Q: The target is a DNA-binding MarR family transcriptional regulator from Luteimicrobium subarcticum: MQDAVERTDVSSAPPVASAVAAARLARTVHRVDTLLDDRFRMVTHGGLTRRHWQLLTVLVDGVSDAETTTGVLRGYEPELADLVRRGWVVEDAGLRVTVEGSARYQEAIDEVVASREAAVDGIGADELAVAVDVLRRIAANLEK

The starting binder is a nanobody, numbered sequentially along its chain: EVQLVESGGGLVQAGGSLRLSCVASGIIFVLDAFAWYRQPPGNERDWVATIDNFQSVEADSVKGRFTVSRDNAKNTLYLQMNSLEPEDTATYYCWDDNHEIWGQGTLVTVSS

Modelled complex:
Amino acid sequence: MQDAVERTDVSSAPPVASAVAAARLARTVHRVDTLLDDRFRMVTHGGLTRRHWQLLTVLVDGVSDAETTTGVLRGYEPELADLVRRGWVVEDAGLRVTVEGSARYQEAIDEVVASREAAVDGIGADELAVAVDVLRRIAANLEK
Amino acid sequence: EVQLVESGGGLVQAGGSLRLSCVASGIIFVLDAFAWYRQPPGNERDWVATIDNFQSVEADSVKGRFTVSRDNAKNTLYLQMNSLEPEDTATYYCWDDNHEIWGQGTLVTVSS
């Protein structure tokens, strides 16, 4: 007596293209992230990291109360020390950005804007919107 | 806890102006990127404008009429809306891109 095999499920082997696409996504995301960080340090001319920038932004444009300043400073001690060593920040009756620090901050704004434009050159706004949406959906799946 | 509270919506005649505000709490305001979105009745939520500490950009559909800005001392995001048209009628939402939090929205109605 022969039994017929019924194929009513989705147990067929997953497509090789999907597995390849997932692996390429991971490598590509990592490479883009690394390149963006490297470029940020390059275009800010002092080798500033995003953490240096965050600290400067808070001191230049941000909050003035002690509780908020203390909160930002927690964990940023190496970056603060570097900014003081560069003469961009001084500590006299509180933390203050120097004239040189303020000038470097403004130059960095202009250069970051130009760098963003370069990074997306030749890529349409709709394509970028789709890419961001896809990455947000992948992040949501991974957080489950 | 991060909170965003919009205000400034209301009824306005076509050609008029409104300024929307979004007050943020529970964040280091100056470090975040923010956006305005709007949801016309029966439609999807549309992007209107984005601002971070480097630049601001408004959607083409509102460019020249709407301006996003912020006041870091007040932890407040603004949307100045000029030359309002009936098609600008929507609920307007502020969005914190870093924390991924919405405000509750403020209704703008533009009458012809």

A: Nothing here is measured; all structures and effects on binding are computed predictions.

Q: The binder's Phe54, in CDR2, rests against target Trp53, Ile109, Val112 and Arg116. Is the predicted effect of Phe54→Trp on affinity positive, negative, or null?

A: Positive, and this mutant becomes the parent. Tryptophan keeps all those contacts except Trp53 and hydrogen-bonds to target Tyr105. Its ring probably suits this patch by combining a broad hydrophobic face with a donor. Elsewhere, binder Trp47 gains contact with target Ala125, Asp126 and Ala129, while binder Asn53 loses its hydrogen bond to target Thr57.

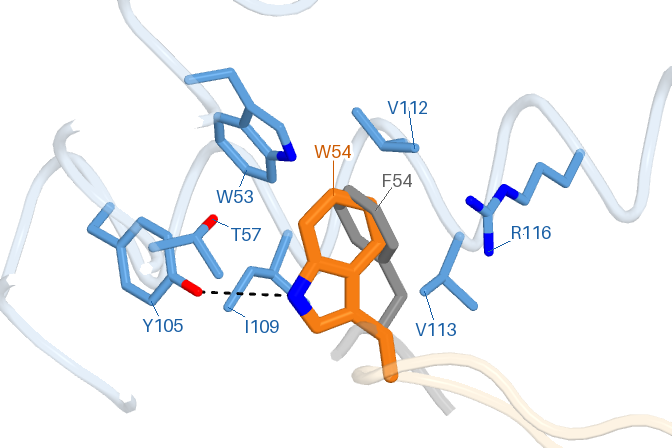
Phe54→Trp, with the old side chain gray, the new one orange, and target residues including Tyr105, Ile109 and Arg116 blue. Throughout, dashed lines are the polar contacts of just the one model drawn; some don't hold up in repeat predictions, and the text doesn't count them.

Q: Binder Asn53 now hydrogen-bonds to target Asp61. Would Asn53→Val hurt the binder's grip?

A: Yes, predicted binding is far weaker. Valine loses that bond and leans on target Thr57, while binder Trp47 loses some contact. A branched, nonpolar side chain may fit this polar spot poorly.

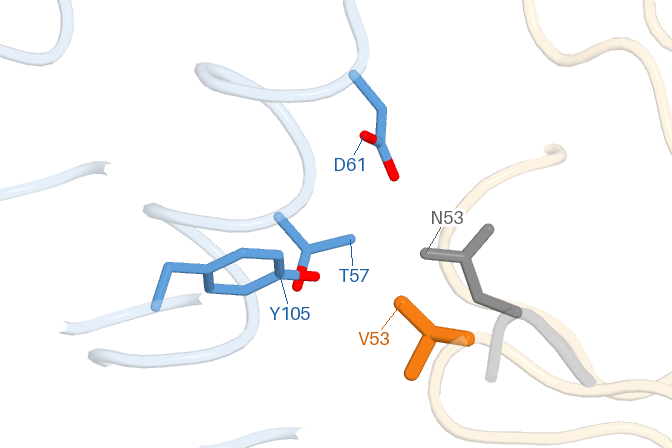
Asn53→Val, with target Thr57, Asp61 and Tyr105.

Q: Binder Ile28, in CDR1, touches target Thr68 and Val72. Rate Ile28→Met as positive, negative, or null for predicted affinity.

A: Negative, most likely. Methionine reaches the same residues, but binder Val30 loses contact with target Thr57 and Gly62. The stiffer isoleucine may position the loop better.

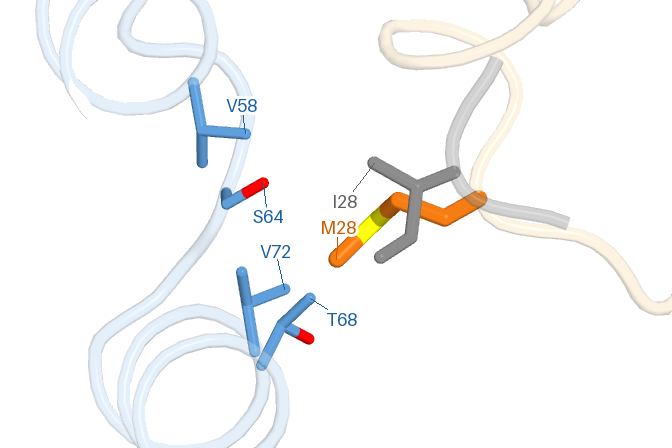
Ile28→Met, with target Thr68 and Val72.

Q: Returning to binder Asn53 and its bond to target Asp61, what would you expect Asn53→Arg to do to binding?

A: Probably nothing, so the parent stays. Arginine lies against target Thr57 without the Asp61 bond, and binder Trp54 loses its bond to target Tyr105. Neither bond seems indispensable, then. Unlike valine, arginine is polar and flexible, which may explain the tolerance.

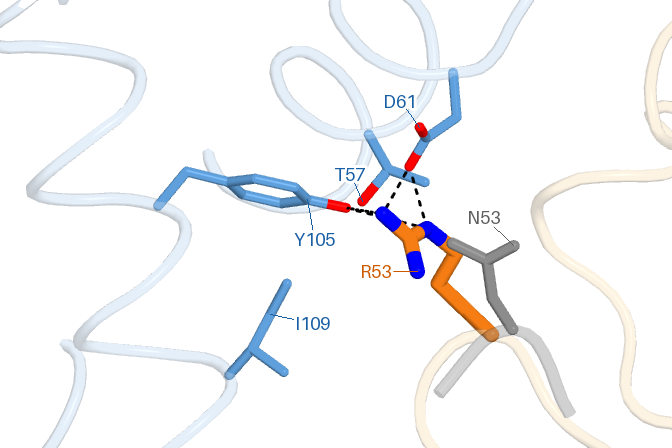
Asn53→Arg, with target Thr57, Asp61 and Tyr105.

Q: Binder Ala59, in CDR2, only grazes target Asp126. Is Ala59→Gly worth pursuing?

A: Yes, it is predicted to bind better, making Phe54→Trp + Ala59→Gly the parent. Glycine's contact is just as marginal, so contacts don't explain the gain. Extra backbone freedom or reduced bulk might help.

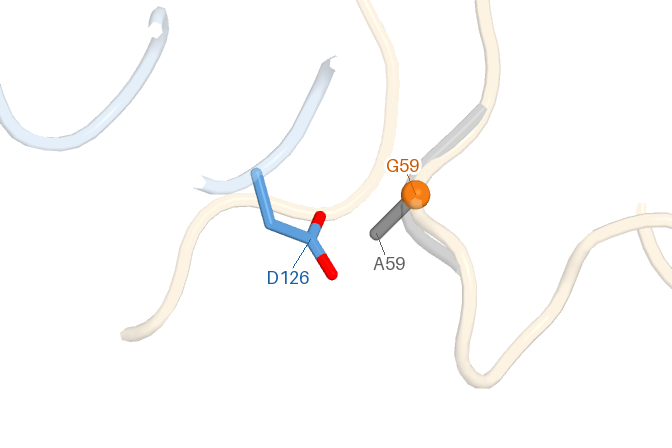
Ala59→Gly, with target Asp126.

Q: Binder Leu31, in CDR1, nestles against target Gln54, Thr57 and Val58. Is Leu31→Gly an improvement or a regression over the parent?

A: A regression in predicted binding. Glycine makes no lasting target contact, and binder Asn53 loses its bond to target Asp61. Removing the side chain presumably uncovers the surface that leucine buries.

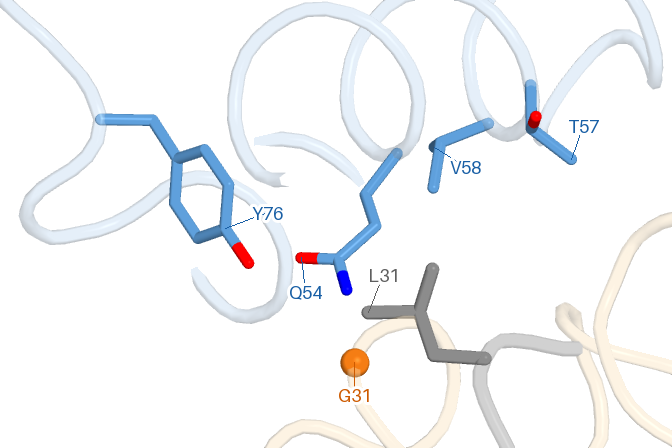
Leu31→Gly, with target Gln54, Thr57 and Val58.

Q: Binder Val57, in CDR2, brushes target Ala125. Is the modelled effect of Val57→Glu on affinity positive, negative, or null?

A: Negative. Glutamate makes fuller contact with Ala125, but binder Val30 leaves target Gly62, and binder Asn72 loses its bond to target Asp61's backbone. Alanine offers the new charge no partner, which may outweigh the added contact.

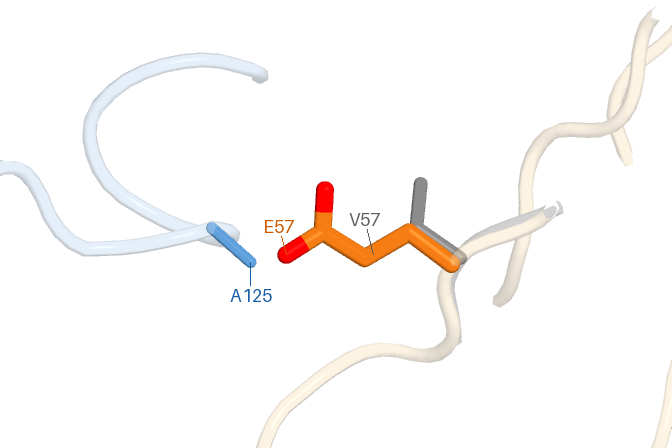
Val57→Glu, with target Ala125.

Q: Binder Trp95, in CDR3, lies against target Arg136. Would Trp95→Tyr loosen the grip?

A: No, binding is expected to hold steady, and the parent is kept. Tyrosine also meets Arg136, though binder Trp54 loses touch with target Val112. Either aromatic ring apparently offers the arginine a suitable surface.

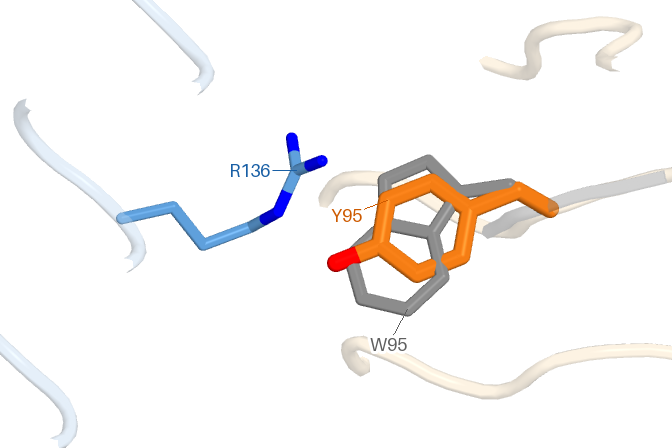
Trp95→Tyr, with target Arg136.

Q: Binder Asp52, in CDR2, forms a salt bridge with target Arg116. Rate Asp52→Glu as positive, negative, or null for affinity.

A: Negative, most likely, with a large predicted loss. The salt bridge survives, binder Trp54 gains packing against target Tyr105, and binder Asn72 loses its bond to target Asp61's backbone. These changes hardly explain so large a drop, though the longer side chain may strain the fit.

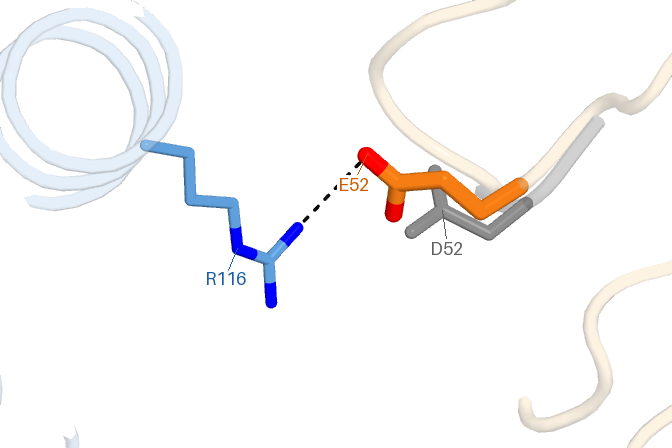
Asp52→Glu, with target Arg116.

Q: Binder Gln55, in CDR2, contacts target Val113 and hydrogen-bonds to target Arg116. What would you expect Gln55→Phe to do to binding?

A: Probably weaken it. Phenylalanine only skims target Arg116 and Glu117, and binder Asn53 and Trp54 lose their hydrogen bonds to the target. The ring cannot replace glutamine's polar contact and may unsettle its neighbours.

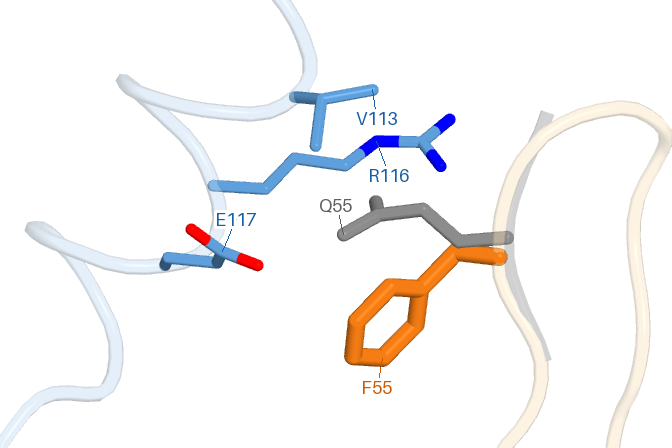
Gln55→Phe, with target Val113, Arg116 and Glu117.

Q: Back at binder Leu31, against target Gln54, Thr57 and Val58, is Leu31→Arg worth pursuing?

A: No, it is predicted to bind far worse. The modelled placement is too uncertain to describe new contacts. A long, charged side chain plausibly fits badly where leucine is tucked against the helix.

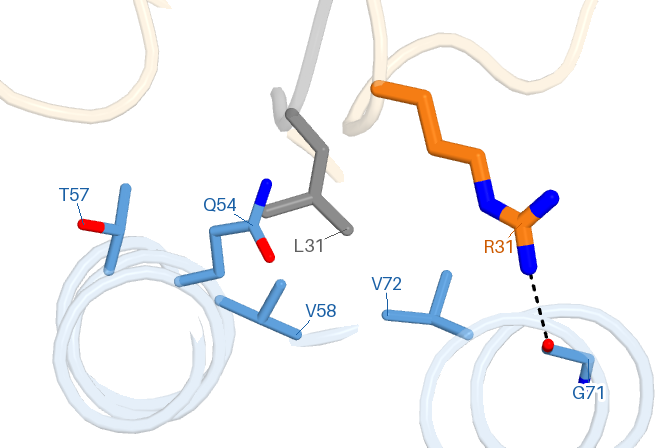
Leu31→Arg, with target Gln54, Thr57 and Val58.

Q: In the parent carrying Gly59, binder Asn53 touches and hydrogen-bonds to target Asp61. Is Asn53→Val an improvement or a regression here?

A: A large predicted regression, as before. Valine again settles on target Thr57, and binder Val30 loses target Gly62. The repeat suggests that the problem lies with valine's shape or nonpolar character.

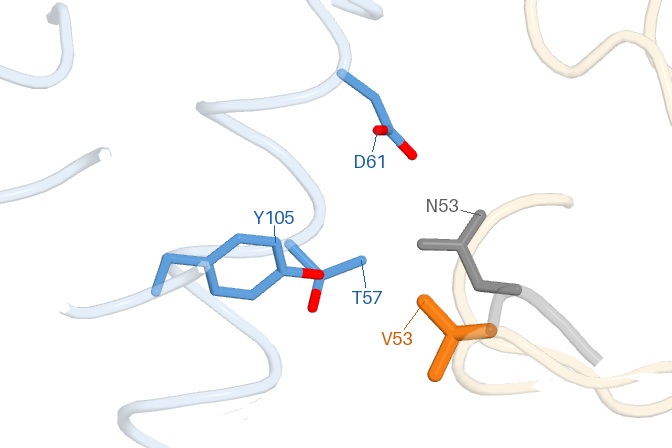
Asn53→Val, with target Thr57, Asp61 and Tyr105.

Q: Binder Glu58, in CDR2, scarcely reaches target Ala125. Is the predicted effect of Glu58→Ile on affinity positive, negative, or null?

A: Negative. Isoleucine is equally peripheral, and binder Trp54 loses contact with target Val112. The contacts give no clear explanation.

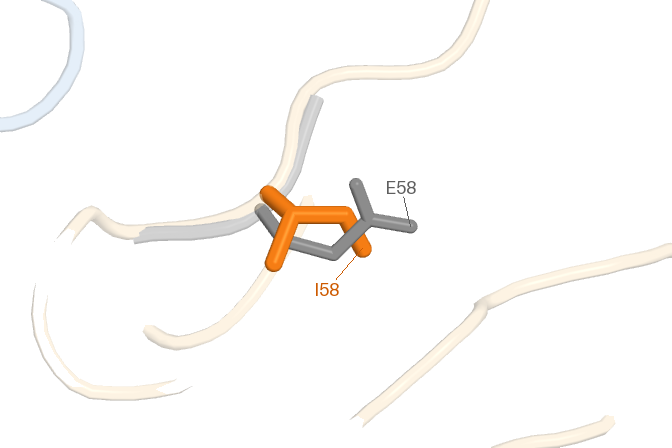
Glu58→Ile, with no target residue near enough to draw.

Q: Would Asp52→Tyr, replacing the binder's salt-bridge partner for target Arg116, hurt its grip?

A: Yes, it is predicted to weaken binding greatly. Tyrosine rests against Arg116 without a salt bridge, and binder Asn53 loses its bond to target Asp61. A bulky neutral ring seems a poor substitute for a short acid.

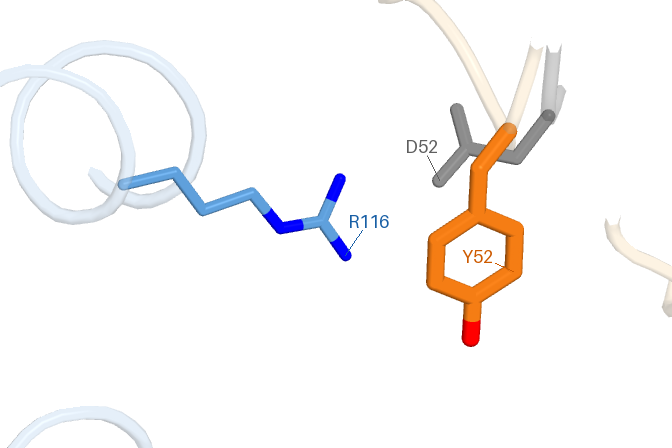
Asp52→Tyr, with target Arg116.

Q: Binder Gly59 makes only glancing contact with target Asp126. Rate Gly59→Asn as positive, negative, or null for predicted affinity.

A: Negative, most likely. Asparagine gains a hydrogen bond to Asp126, but binder Asp60 loses its packing against that residue. Since glycine also beats alanine, smallness or flexibility may matter more than an added bond.

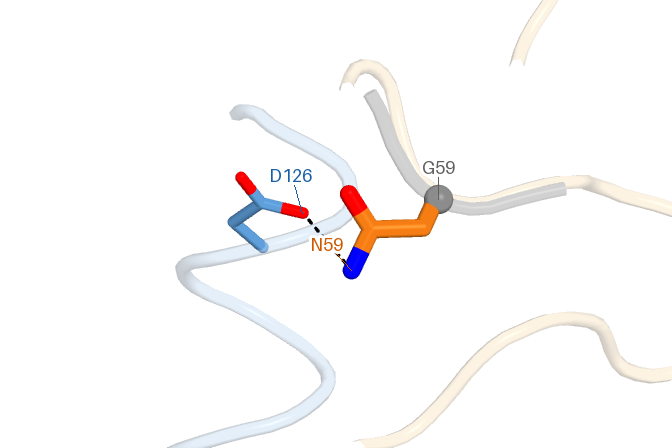
Gly59→Asn, with target Asp126.

Q: With binder Asp52 paired to target Arg116, what would you expect Asp52→Ile to do to binding?

A: Probably weaken it severely. No reliable arrangement of the complex emerges. Isoleucine cannot pair with the arginine's charge, and its branching may also spoil the fit.

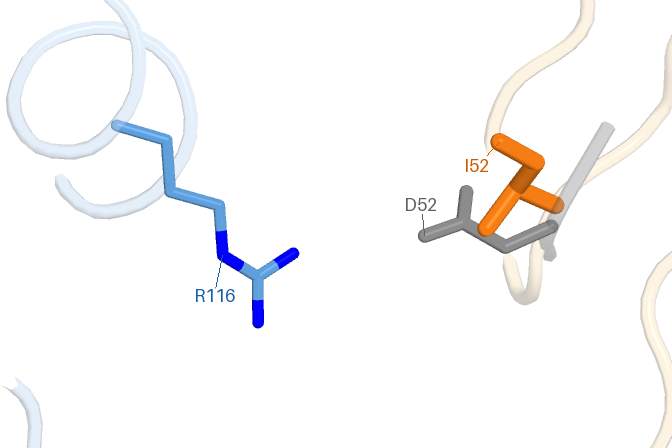
Asp52→Ile, with target Arg116.

Q: Which design comes out best overall?

A: Phe54→Trp + Ala59→Gly, which has a confidently modelled interface and is predicted to bind far better than the start: EVQLVESGGGLVQAGGSLRLSCVASGIIFVLDAFAWYRQPPGNERDWVATIDNWQSVEGDSVKGRFTVSRDNAKNTLYLQMNSLEPEDTATYYCWDDNHEIWGQGTLVTVSS

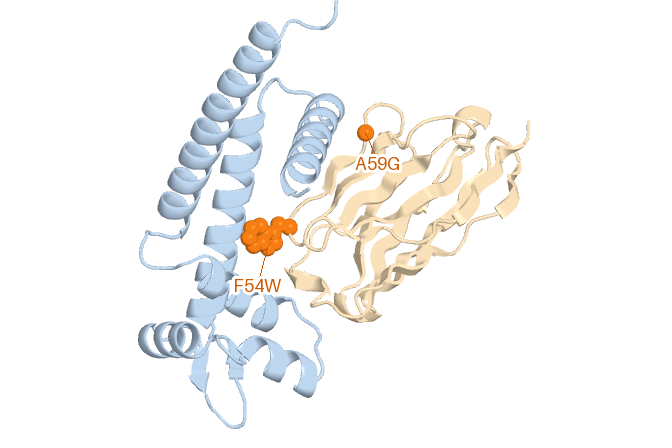
The final complex, with the target pale blue, the binder pale orange, and Phe54→Trp + Ala59→Gly as orange spheres.

Q: What does this target want from a binder?

A: The predictions favor a CDR2 fitted closely to the target's helical surface from Tyr105 to Arg116. Binder Asp52 supplies a short acid for that arginine, Trp54 a large ring that can hydrogen-bond, and Gln55 another polar contact. Position 53 accepts polar asparagine or arginine, and position 59 does best with glycine.

In CDR1, they favor aliphatic side chains: binder Leu31 against target Gln54, Thr57 and Val58, and binder Ile28 against target Val72. Target Arg136 takes either tryptophan or tyrosine at binder position 95. Binder Val30, Trp47 and the salt-bridging Asp97 also line the interface, though no mutant tests them.

The predictions argue against replacing binder Asp52, even with glutamate, and against glycine or arginine at 31, valine at 53 and phenylalanine at 55. They also disfavor glutamate at 57, isoleucine at 58 and asparagine at 59, so even at the interface's edge a mutation can cost predicted affinity, whether or not it adds a contact.